Nanobody variants against an Hpt domain-containing protein

The target is an Hpt domain-containing protein from Sulfitobacter geojensis, and the binder is a nanobody. Residues are numbered sequentially along each chain as shown.

Target sequence: MKDIADMLPGIERIQQRFLDMLKDRQGTIAHHVLAAWESKVAGEVVGHLDAAKAVLHQIAGSAGSLGFDELGQAARDCENEIISHLRSPEGELITLPAGLMKLLGNFLTLSKDLIGDS

Starting nanobody, the first parent sequence: QVQLVESVGGLVQPGDSLRLSCAASGPSISRYSMAWFRQVPGKEREFVSHIFDEDYTRYADSVEGRFTISRDSAKRTVYLQMNTLAPEDTAAYYCAAERFGLLPPRSPDEVDSWGQGTLVTVSS

The predicted pose of the binder on its target:
């Protein structure tokens, strides 16, 4: 396959801008999920998970078209699991499922690999 | 399968420091979080420390401030720096790996791979 830059002029600048934004976005996602994990108040958990979900949604919607397919799928998987958890009865909301935490670990690992942060 | 091999432990005096290392090998090792557990004979394994990366580390209350977990940049070796050792720290120390674990495992059953353990003795 030819270099994607030859087929889509300017794509490299857009890709780099995406990665620059990812530095902040991955940190924002992690902050909210960890805050949700530590909270004992259902309303706080919902608020934090909604905030993380919104950022994950933006990443899932754009990453694939920029050639970051694995990252995009990881973001979508996290978003879907958050949506599923938010449907839980109120008494179950404060206990984040282990599966969500593993999906987030995968997403953060991929993000840091792309950013070049070890 | 991930394989874990701990360094040789030791016999030390109260107040001493000791550093343990754990060599990790296997496919996709960079996608595993690492932890240390310890076990006094006749008791259950207890959580000591966990590292997802340098930004996300956690410690058991009994060791916080005295122990430090770290991981090399290649993610093939995890370390446990143990300072201000006391007789209560005497135990077999186990290296553990969990796939994609952002936070410490909720129980030993969530650990994917264990090391063979290494004995640390702090004389009374």
């Amino acid at each position: 396959m030819k270099d994607i830059a030859d087929m889509l002029p300017g794509i490299e600048r857009i890709q780099q801008r995406f990665l620059d934004m990812l530095k902040d976005r991955q940190g924002t996602i992690a902050h909210h999920v960890l805050a949700a994990w530590e909270s004992k108040v259902a309303g706080e958990v919902v608020g934090h998970l909604d905030a993380a979900k919104a950022v994950l949604h933006q990443i899932a919607g754009s990453a694939g078209s920029l050639g970051f397919d694995e990252l995009g799928q990881a973001a979508r998987d996290c978003e879907n699991e958050i949506i599923s958890h938010l449907r839980s009865p109120e008494g179950e909301l404060i206990t984040l499922p282990a599966g969500l935490m593993k999906l987030l670990g995968n997403f953060l690992t991929l993000s840091k690999d792309l950013i070049g942060d070890s | 399968q991930v394989q874990l091999v701990e360094s040789v432990g030791g016999l030390v005096q109260p107040g001493d420091s000791l550093r343990l290392s754990c060599a990790a090998s296997g496919p996709s090792i960079s996608r595993y979080s690492m932890a240390w557990f310890r076990q006094v004979p006749g008791k259950e394994r207890e959580f000591v420390s966990h590292i997802f990366d340098e930004d996300y580390t956690r410690y058991a209350d009994s060791v916080e401030g005295r122990f430090t977990i770290s991981r090399d940049s290649a993610k093939r070796t995890v370390y446990l720096q143990m300072n201000t050792l006391a007789p209560e720290d005497t135990a077999a120390y186990y290296c553990a790996a969990e796939r994609f674990g952002l936070l410490p495992p909720r129980s030993p059953d969530e650990v994917d791979s264990w090391g063979q353990g290494t004995l640390v003795t702090v004389s009374s």

Every structure and every outcome below was computed from modelled interfaces; none was measured in an experiment.

1. Two acidic or aromatic positions change together here: D55G + F100D. In the binder's CDR2, D55 forms a salt bridge with target K112, though it also sits near the like-charged target D117. In CDR3, F100 packs against target K102, G105 and N106. What follows when one site loses its side chain and the other swaps a ring for a charge?
Prediction: the variant ranks far lower, and the parent sequence stays. The model finds no placement it can trust, so no new contacts can be read. A likely reason is the loss of both the charge facing K112 and the aromatic surface, but the pair does not show which mutation matters more.

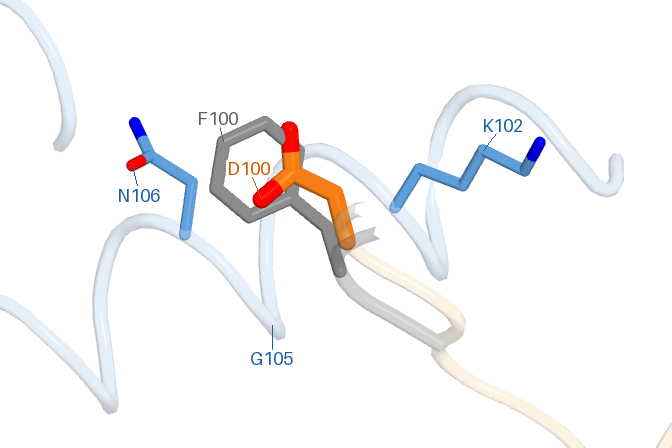
Close-up of F100D laid onto the parent's pose, with the old side chain gray, the new one orange and target residues K102, G105 and N106 blue. In every panel, a dashed line is a polar contact in that particular model; the text follows the consensus of the predictions, so the two can differ.

2. F52 in CDR2 lays its aromatic ring against target G105 and L108. The mutation is F52P, which replaces the ring with a small, rigid side chain. How much does this patch depend on the ring?
Prediction: the modelled interaction gets far weaker, and the parent sequence is kept. The binder no longer has a dependable modelled position. Proline offers much less surface to L108 and also restricts the backbone, and either effect could contribute.

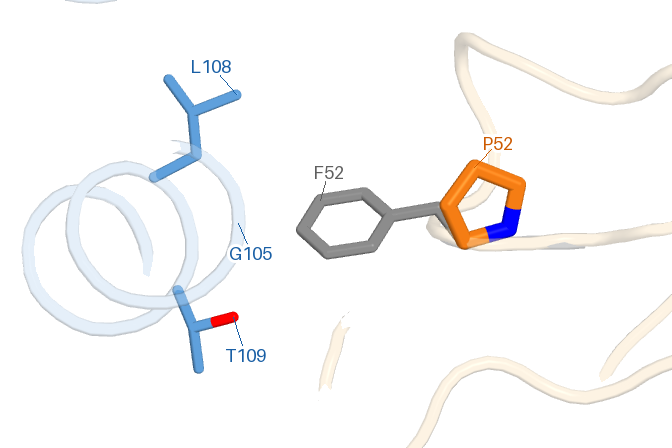
Close-up of F52P laid onto the parent's pose, with target residues G105, L108 and T109.

3. The next variant is D53N + L102K. D53, in CDR2, makes a salt bridge with target K112; L102, in CDR3, packs on target L108. Asparagine is close to aspartate in size but carries no charge, while lysine brings a positive charge to a greasy contact. Can the interface absorb both?
Prediction: it ranks far lower, so neither mutation is carried forward. The model gives no reliable pose to inspect. Losing the negative charge opposite K112 and placing a charge beside L108 are both plausible causes, and this variant cannot separate them.

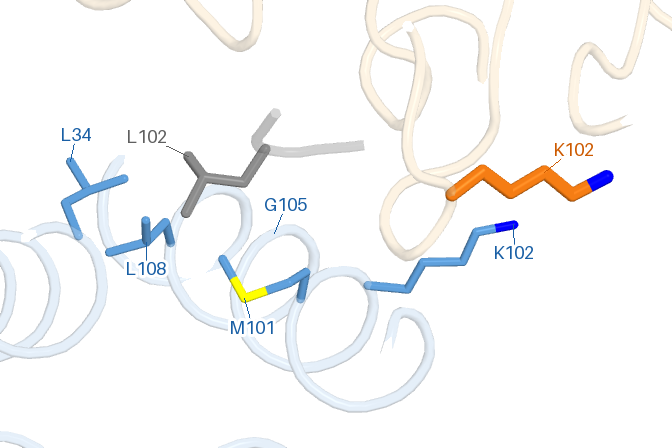
Close-up of L102K laid onto the parent's pose, with target residues L34, M101, K102, G105 and L108.

4. E110 lies late in CDR3, at the rim, where it only just reaches target A98. The mutation E110G removes the whole side chain. Does the interface notice?
Prediction: the variant ranks about level with the parent sequence, which stays in place. G110 comes only marginally near target K102, while the binder's L102 now also packs on target L34 and L104. The likely reading is that E110 contributes little, since it had almost no contact to lose.

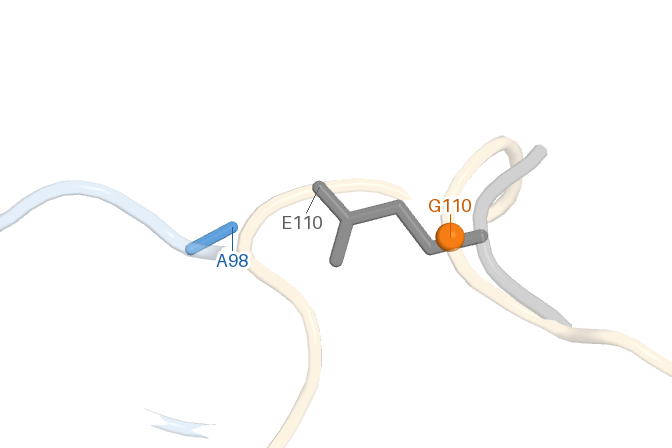
Close-up of E110G, with target residue A98.

5. Back at F52, which packs on target G105 and L108, the mutation is F52I. Isoleucine is still hydrophobic, but it is smaller and has no ring. Is greasiness enough here?
Prediction: the variant ranks far lower, and F52 remains. Once more the model cannot place the binder with confidence. Since isoleucine keeps the hydrophobic character, the inference is that the size or flatness of the aromatic ring matters too.

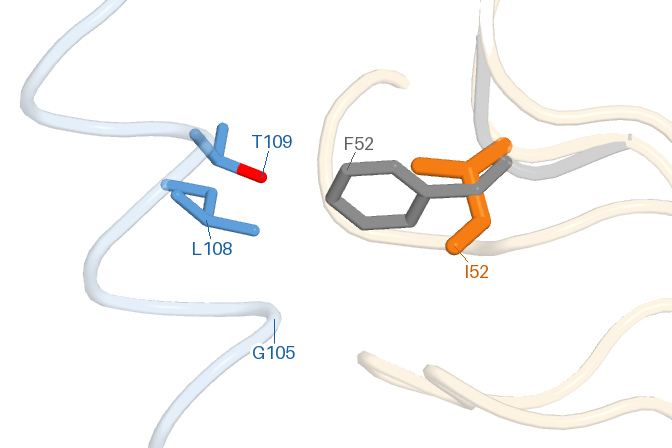
Close-up of F52I laid onto the parent's pose, with target residues G105, L108 and T109.

6. R31, in CDR1, rests against target T109. The mutation R31A trims it to a methyl group and removes its positive charge. What is that long side chain worth?
Prediction: there is almost no change in rank, and the parent sequence is retained. A31 has no lasting contact with the target. The arginine's packing on T109 therefore probably adds little to the predicted binding.

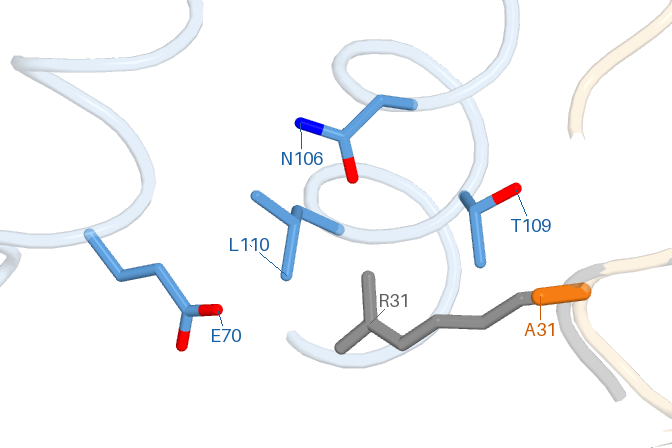
Close-up of R31A, with target residues E70, N106, T109 and L110.

7. D55 returns, alone this time, as D55Y. The aspartate pairs with target K112 but lies near target D117, which repels it. Tyrosine ends both charge effects and adds an aromatic ring. Which way does the balance tip?
Prediction: the modelled interaction gets weaker, and D55 stays. The new side chain has no pose firm enough to interpret. The attraction to K112 probably outweighs the repulsion from D117, and the added ring does not make up for it.

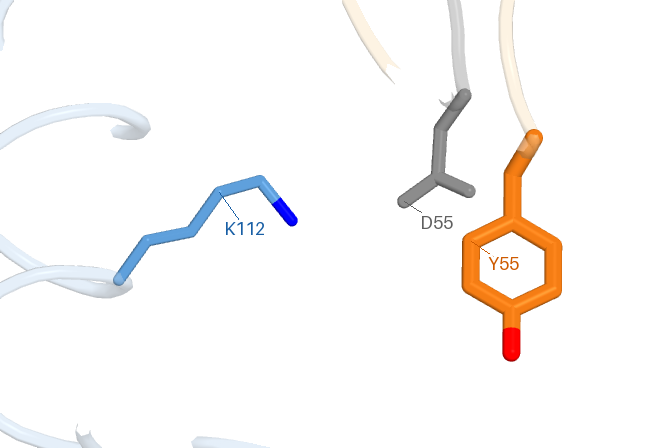
Close-up of D55Y, with target residue K112.

8. F52 is tested once more, as F52S. A small polar side chain now stands where the ring packed on target G105 and L108. Could a polar residue serve at this spot?
Prediction: it ranks far lower, and the parent sequence is unchanged. The modelled complex loses its well-defined arrangement. Serine is too small and too polar to replace the hydrophobic surface that phenylalanine offers L108, which is the likely cause.

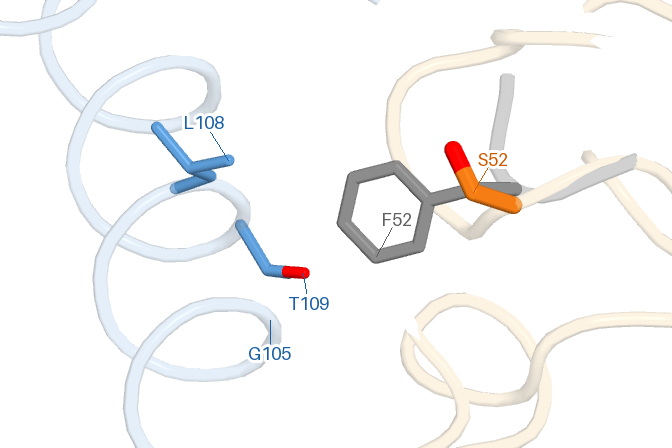
Close-up of F52S laid onto the parent's pose, with target residues G105, L108 and T109.

9. Now two sites change in opposite directions: R31W + F100S. R31 packs on target T109, and F100 on target K102, G105 and N106. One mutation adds an aromatic ring in CDR1; the other removes one from CDR3. What is the net effect?
Prediction: the variant ranks higher, and both mutations pass into the new parent sequence. W31 packs on target N106, T109 and L110, while S100 keeps contact with G105 and N106. R99 gains a hydrogen bond from its backbone to K102, and L102 also reaches L34 and L104. The broad tryptophan surface may help, but the gain belongs to the pair.

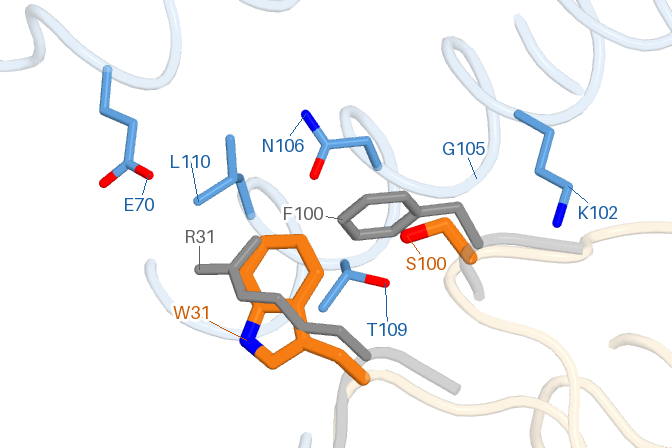
Close-up of F100S and R31W, with target residues E70, K102, G105, N106, T109 and L110.

10. E98, in CDR3, both packs on target K102 and forms a salt bridge with it. The mutation E98T leaves a shorter, uncharged side chain. Can threonine hold this place?
Prediction: the modelled interaction gets far weaker, and E98 is kept. No trustworthy pose emerges. The simplest inference is that K102 loses its oppositely charged partner.

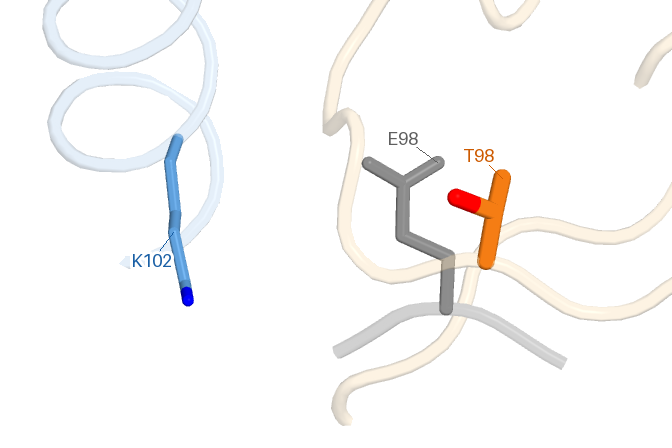
Close-up of E98T, with target residue K102.

11. Suppose the negative charge moves two positions along CDR3: E98T + S100D. E98 pairs with target K102, and S100 packs on target G105 and N106. Can an acid at 100 stand in for one at 98?
Prediction: this variant also ranks far lower, leaving the parent sequence as it was. The binder has no confident modelled placement. An acid at 100 evidently does not restore what E98 provided, though the pair leaves the effect of S100D alone unknown.

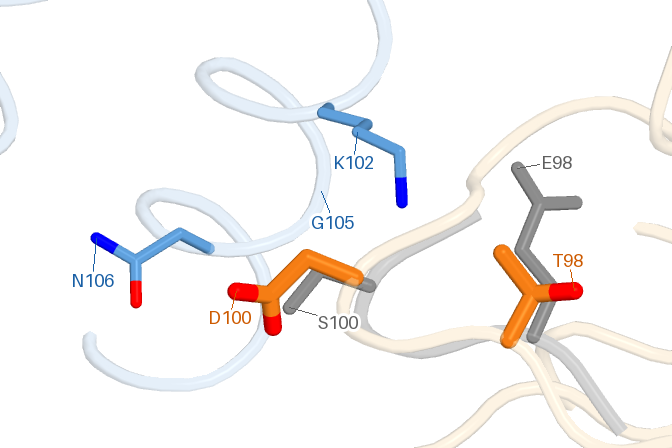
Close-up of S100D and E98T, with target residues K102, G105 and N106.

12. R58, in CDR2, forms a salt bridge with target E38. The mutation R58W gives up that charge pair for a large aromatic side chain, with target L34 nearby. Is the exchange worthwhile?
Prediction: the variant ranks higher, and W58 joins the parent sequence. W58 makes only a slight approach to L34, while D53 adds packing on K112. These contacts do not fully explain the gain; a large hydrophobic ring near L34 may suit the site better than the charge did.

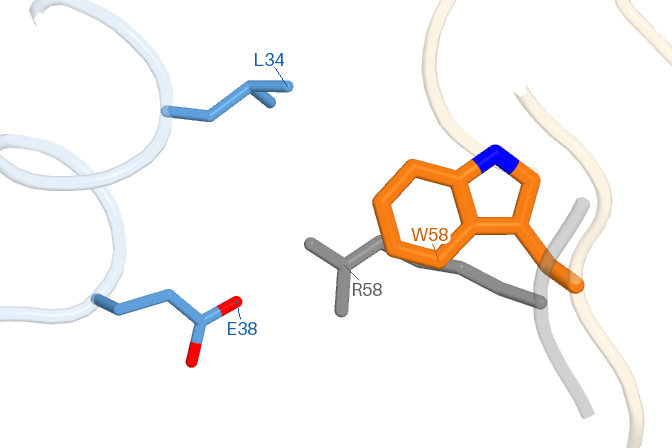
Close-up of R58W, with target residues L34 and E38.

13. In the current parent sequence, S100 forms a hydrogen bond with target N106. The mutation S100L replaces this small polar side chain with a bulkier hydrophobic one. Does extra surface pay for the lost polarity?
Prediction: it ranks lower, and S100 stays. L100 packs on N106 without the hydrogen bond, and W31 loses its own packing on N106. Leucine probably suits polar N106 less well than serine does.

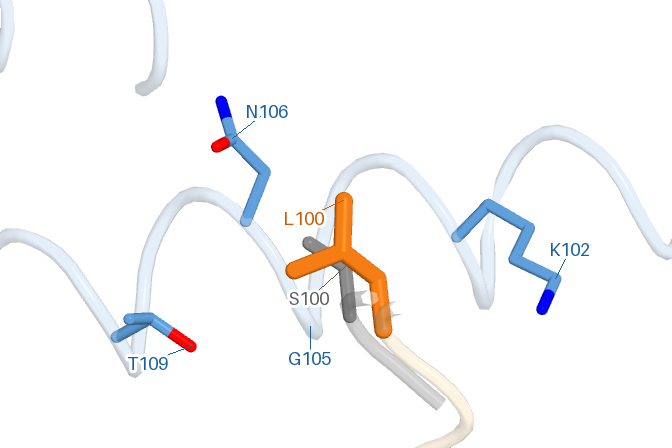
Close-up of S100L, with target residues K102, G105, N106 and T109.

14. L103, in CDR3, packs on target W37 and M101, a hydrophobic patch. The mutation L103F keeps the hydrophobic character but adds a bulky ring. Is there room for it?
Prediction: the variant ranks far lower, and the parent sequence holds. The model offers no reliable pose. Because the side chain stays hydrophobic, its larger size or different shape is the likelier problem.

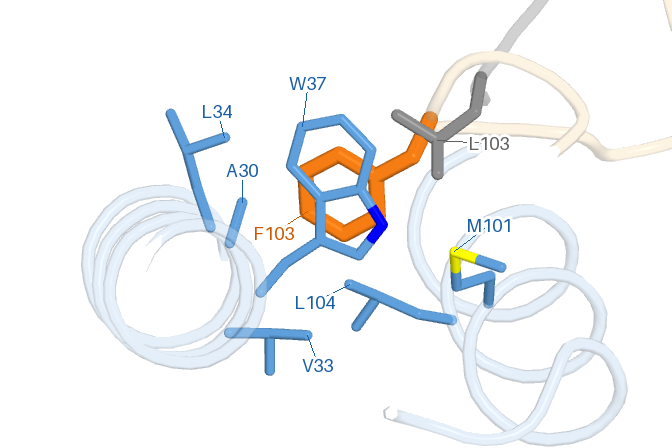
Close-up of L103F, with target residues A30, V33, L34, W37, M101 and L104.

15. D53 packs on target K112 and forms a salt bridge with it. The mutation D53E preserves the negative charge but lengthens the side chain. Are the two acids interchangeable here?
Prediction: the modelled interaction gets far weaker, and D53 remains. E53 hydrogen-bonds to target T109 and still packs on K112, but the salt bridge is gone. Even the repulsion of binder E54 and D55 from target D117 eases, without rescuing the variant. The shorter acid's length probably suits K112 better.

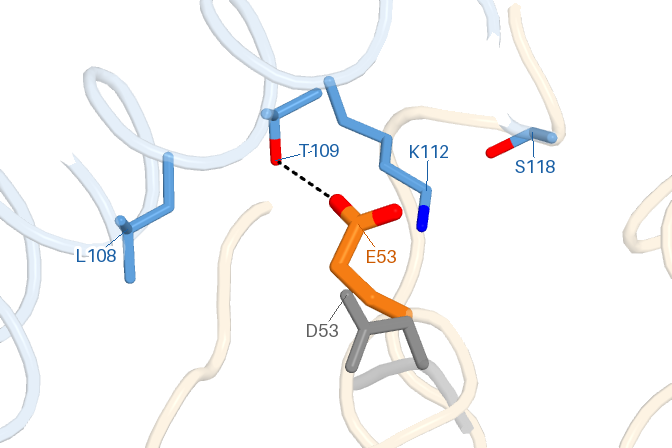
Close-up of D53E, with target residues L108, T109, K112 and S118.

16. S100, the hydrogen-bond partner of target N106, is next changed by S100P. Proline is also fairly small, but it is rigid and its side chain cannot form hydrogen bonds. Does small size suffice?
Prediction: it ranks far lower, and serine is retained. The modelled pose is no longer dependable. The lost hydrogen bond is one likely factor, and proline's stiffening of the loop may be another.

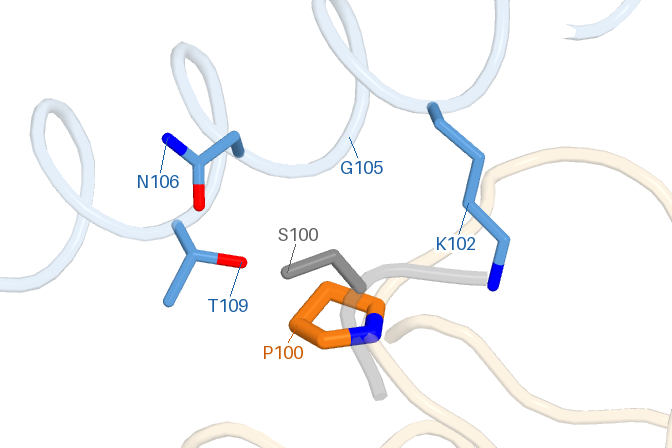
Close-up of S100P laid onto the parent's pose, with target residues K102, G105, N106 and T109.

17. L103 packs on target W37 and M101. The mutation L103V makes this hydrophobic side chain slightly smaller. What does a little less bulk do?
Prediction: the variant ranks higher, and V103 enters the parent sequence. V103 still packs on W37 and M101, and W58 now packs on L34, while D53 loses its packing on K112. The smaller side chain may fit the patch more comfortably.

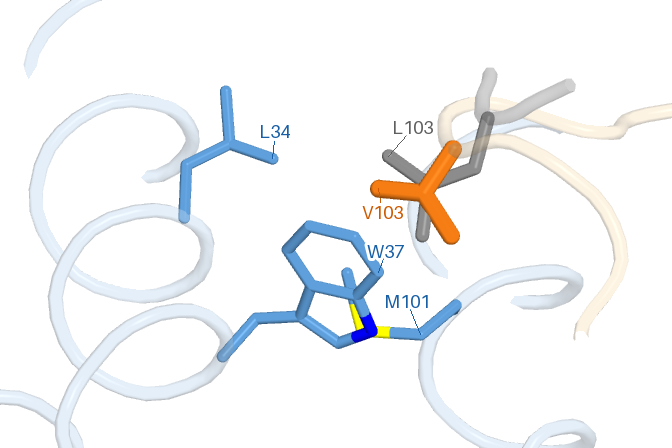
Close-up of L103V, with target residues L34, W37 and M101.

18. R106, in CDR3, uses its side chain to hydrogen-bond to the backbone of target L96. The mutation R106F substitutes an aromatic ring that cannot make that bond. Can packing replace it?
Prediction: it ranks lower, and R106 stays. F106 packs on target A98, but the bond to L96 is lost. That contact with a small alanine is probably poor compensation.

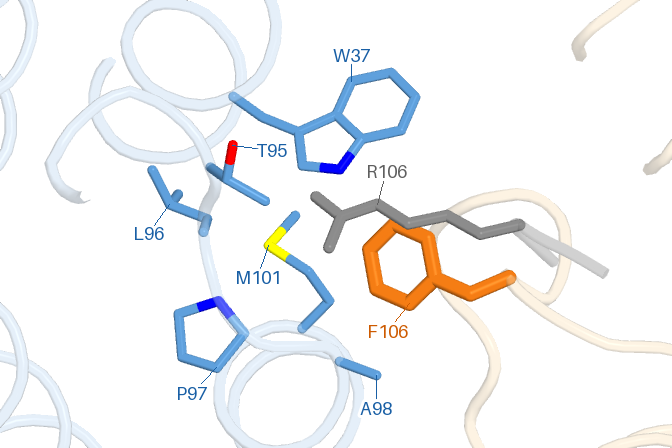
Close-up of R106F, with target residues W37, T95, L96, P97, A98 and M101.

The overall best is therefore the variant from paragraph 17, which carries R31W, F100S, R58W and L103V and ranks far higher than the starting nanobody.

Final nanobody: QVQLVESVGGLVQPGDSLRLSCAASGPSISWYSMAWFRQVPGKEREFVSHIFDEDYTWYADSVEGRFTISRDSAKRTVYLQMNTLAPEDTAAYYCAAERSGLVPPRSPDEVDSWGQGTLVTVSS

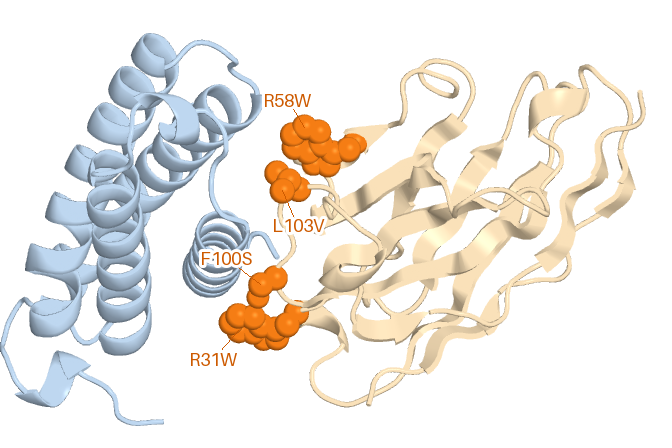
The whole final complex, with the target pale blue, the binder pale orange and the side chains that differ from the start shown as orange spheres.

What does this target want from a binder? The predictions favor acids opposite its two lysines. E98 faces K102, and threonine there ranks far lower. D53 and D55 face K112: at 53 even glutamate ranks far lower, so length seems to matter as well as charge, and at 55 tyrosine ranks lower.

The hydrophobic contacts are just as particular. Position 52 favors phenylalanine against G105 and L108; isoleucine, serine and proline all rank far lower. Position 103 calls for a modest aliphatic side chain against W37 and M101, with valine ahead of leucine and phenylalanine far behind. Tryptophan at 58, near L34 and W37, ranks above arginine despite the lost salt bridge with E38.

Position 100 suits small, polar serine beside N106, better than leucine or proline. Serine arrived together with W31, however, so their shared gain cannot be divided, and alanine at 31 had made little difference. R106 is worth keeping for its bond to the backbone of L96. L102 packs on L34, L104 and L108, but lysine there was tried only alongside D53N, so the case against a charge remains tentative. Position 110 looks free to vary, at least to glycine.

In short, the predictions advise against removing the acids that face the lysines, shrinking the ring at 52 or crowding the patch beneath 103.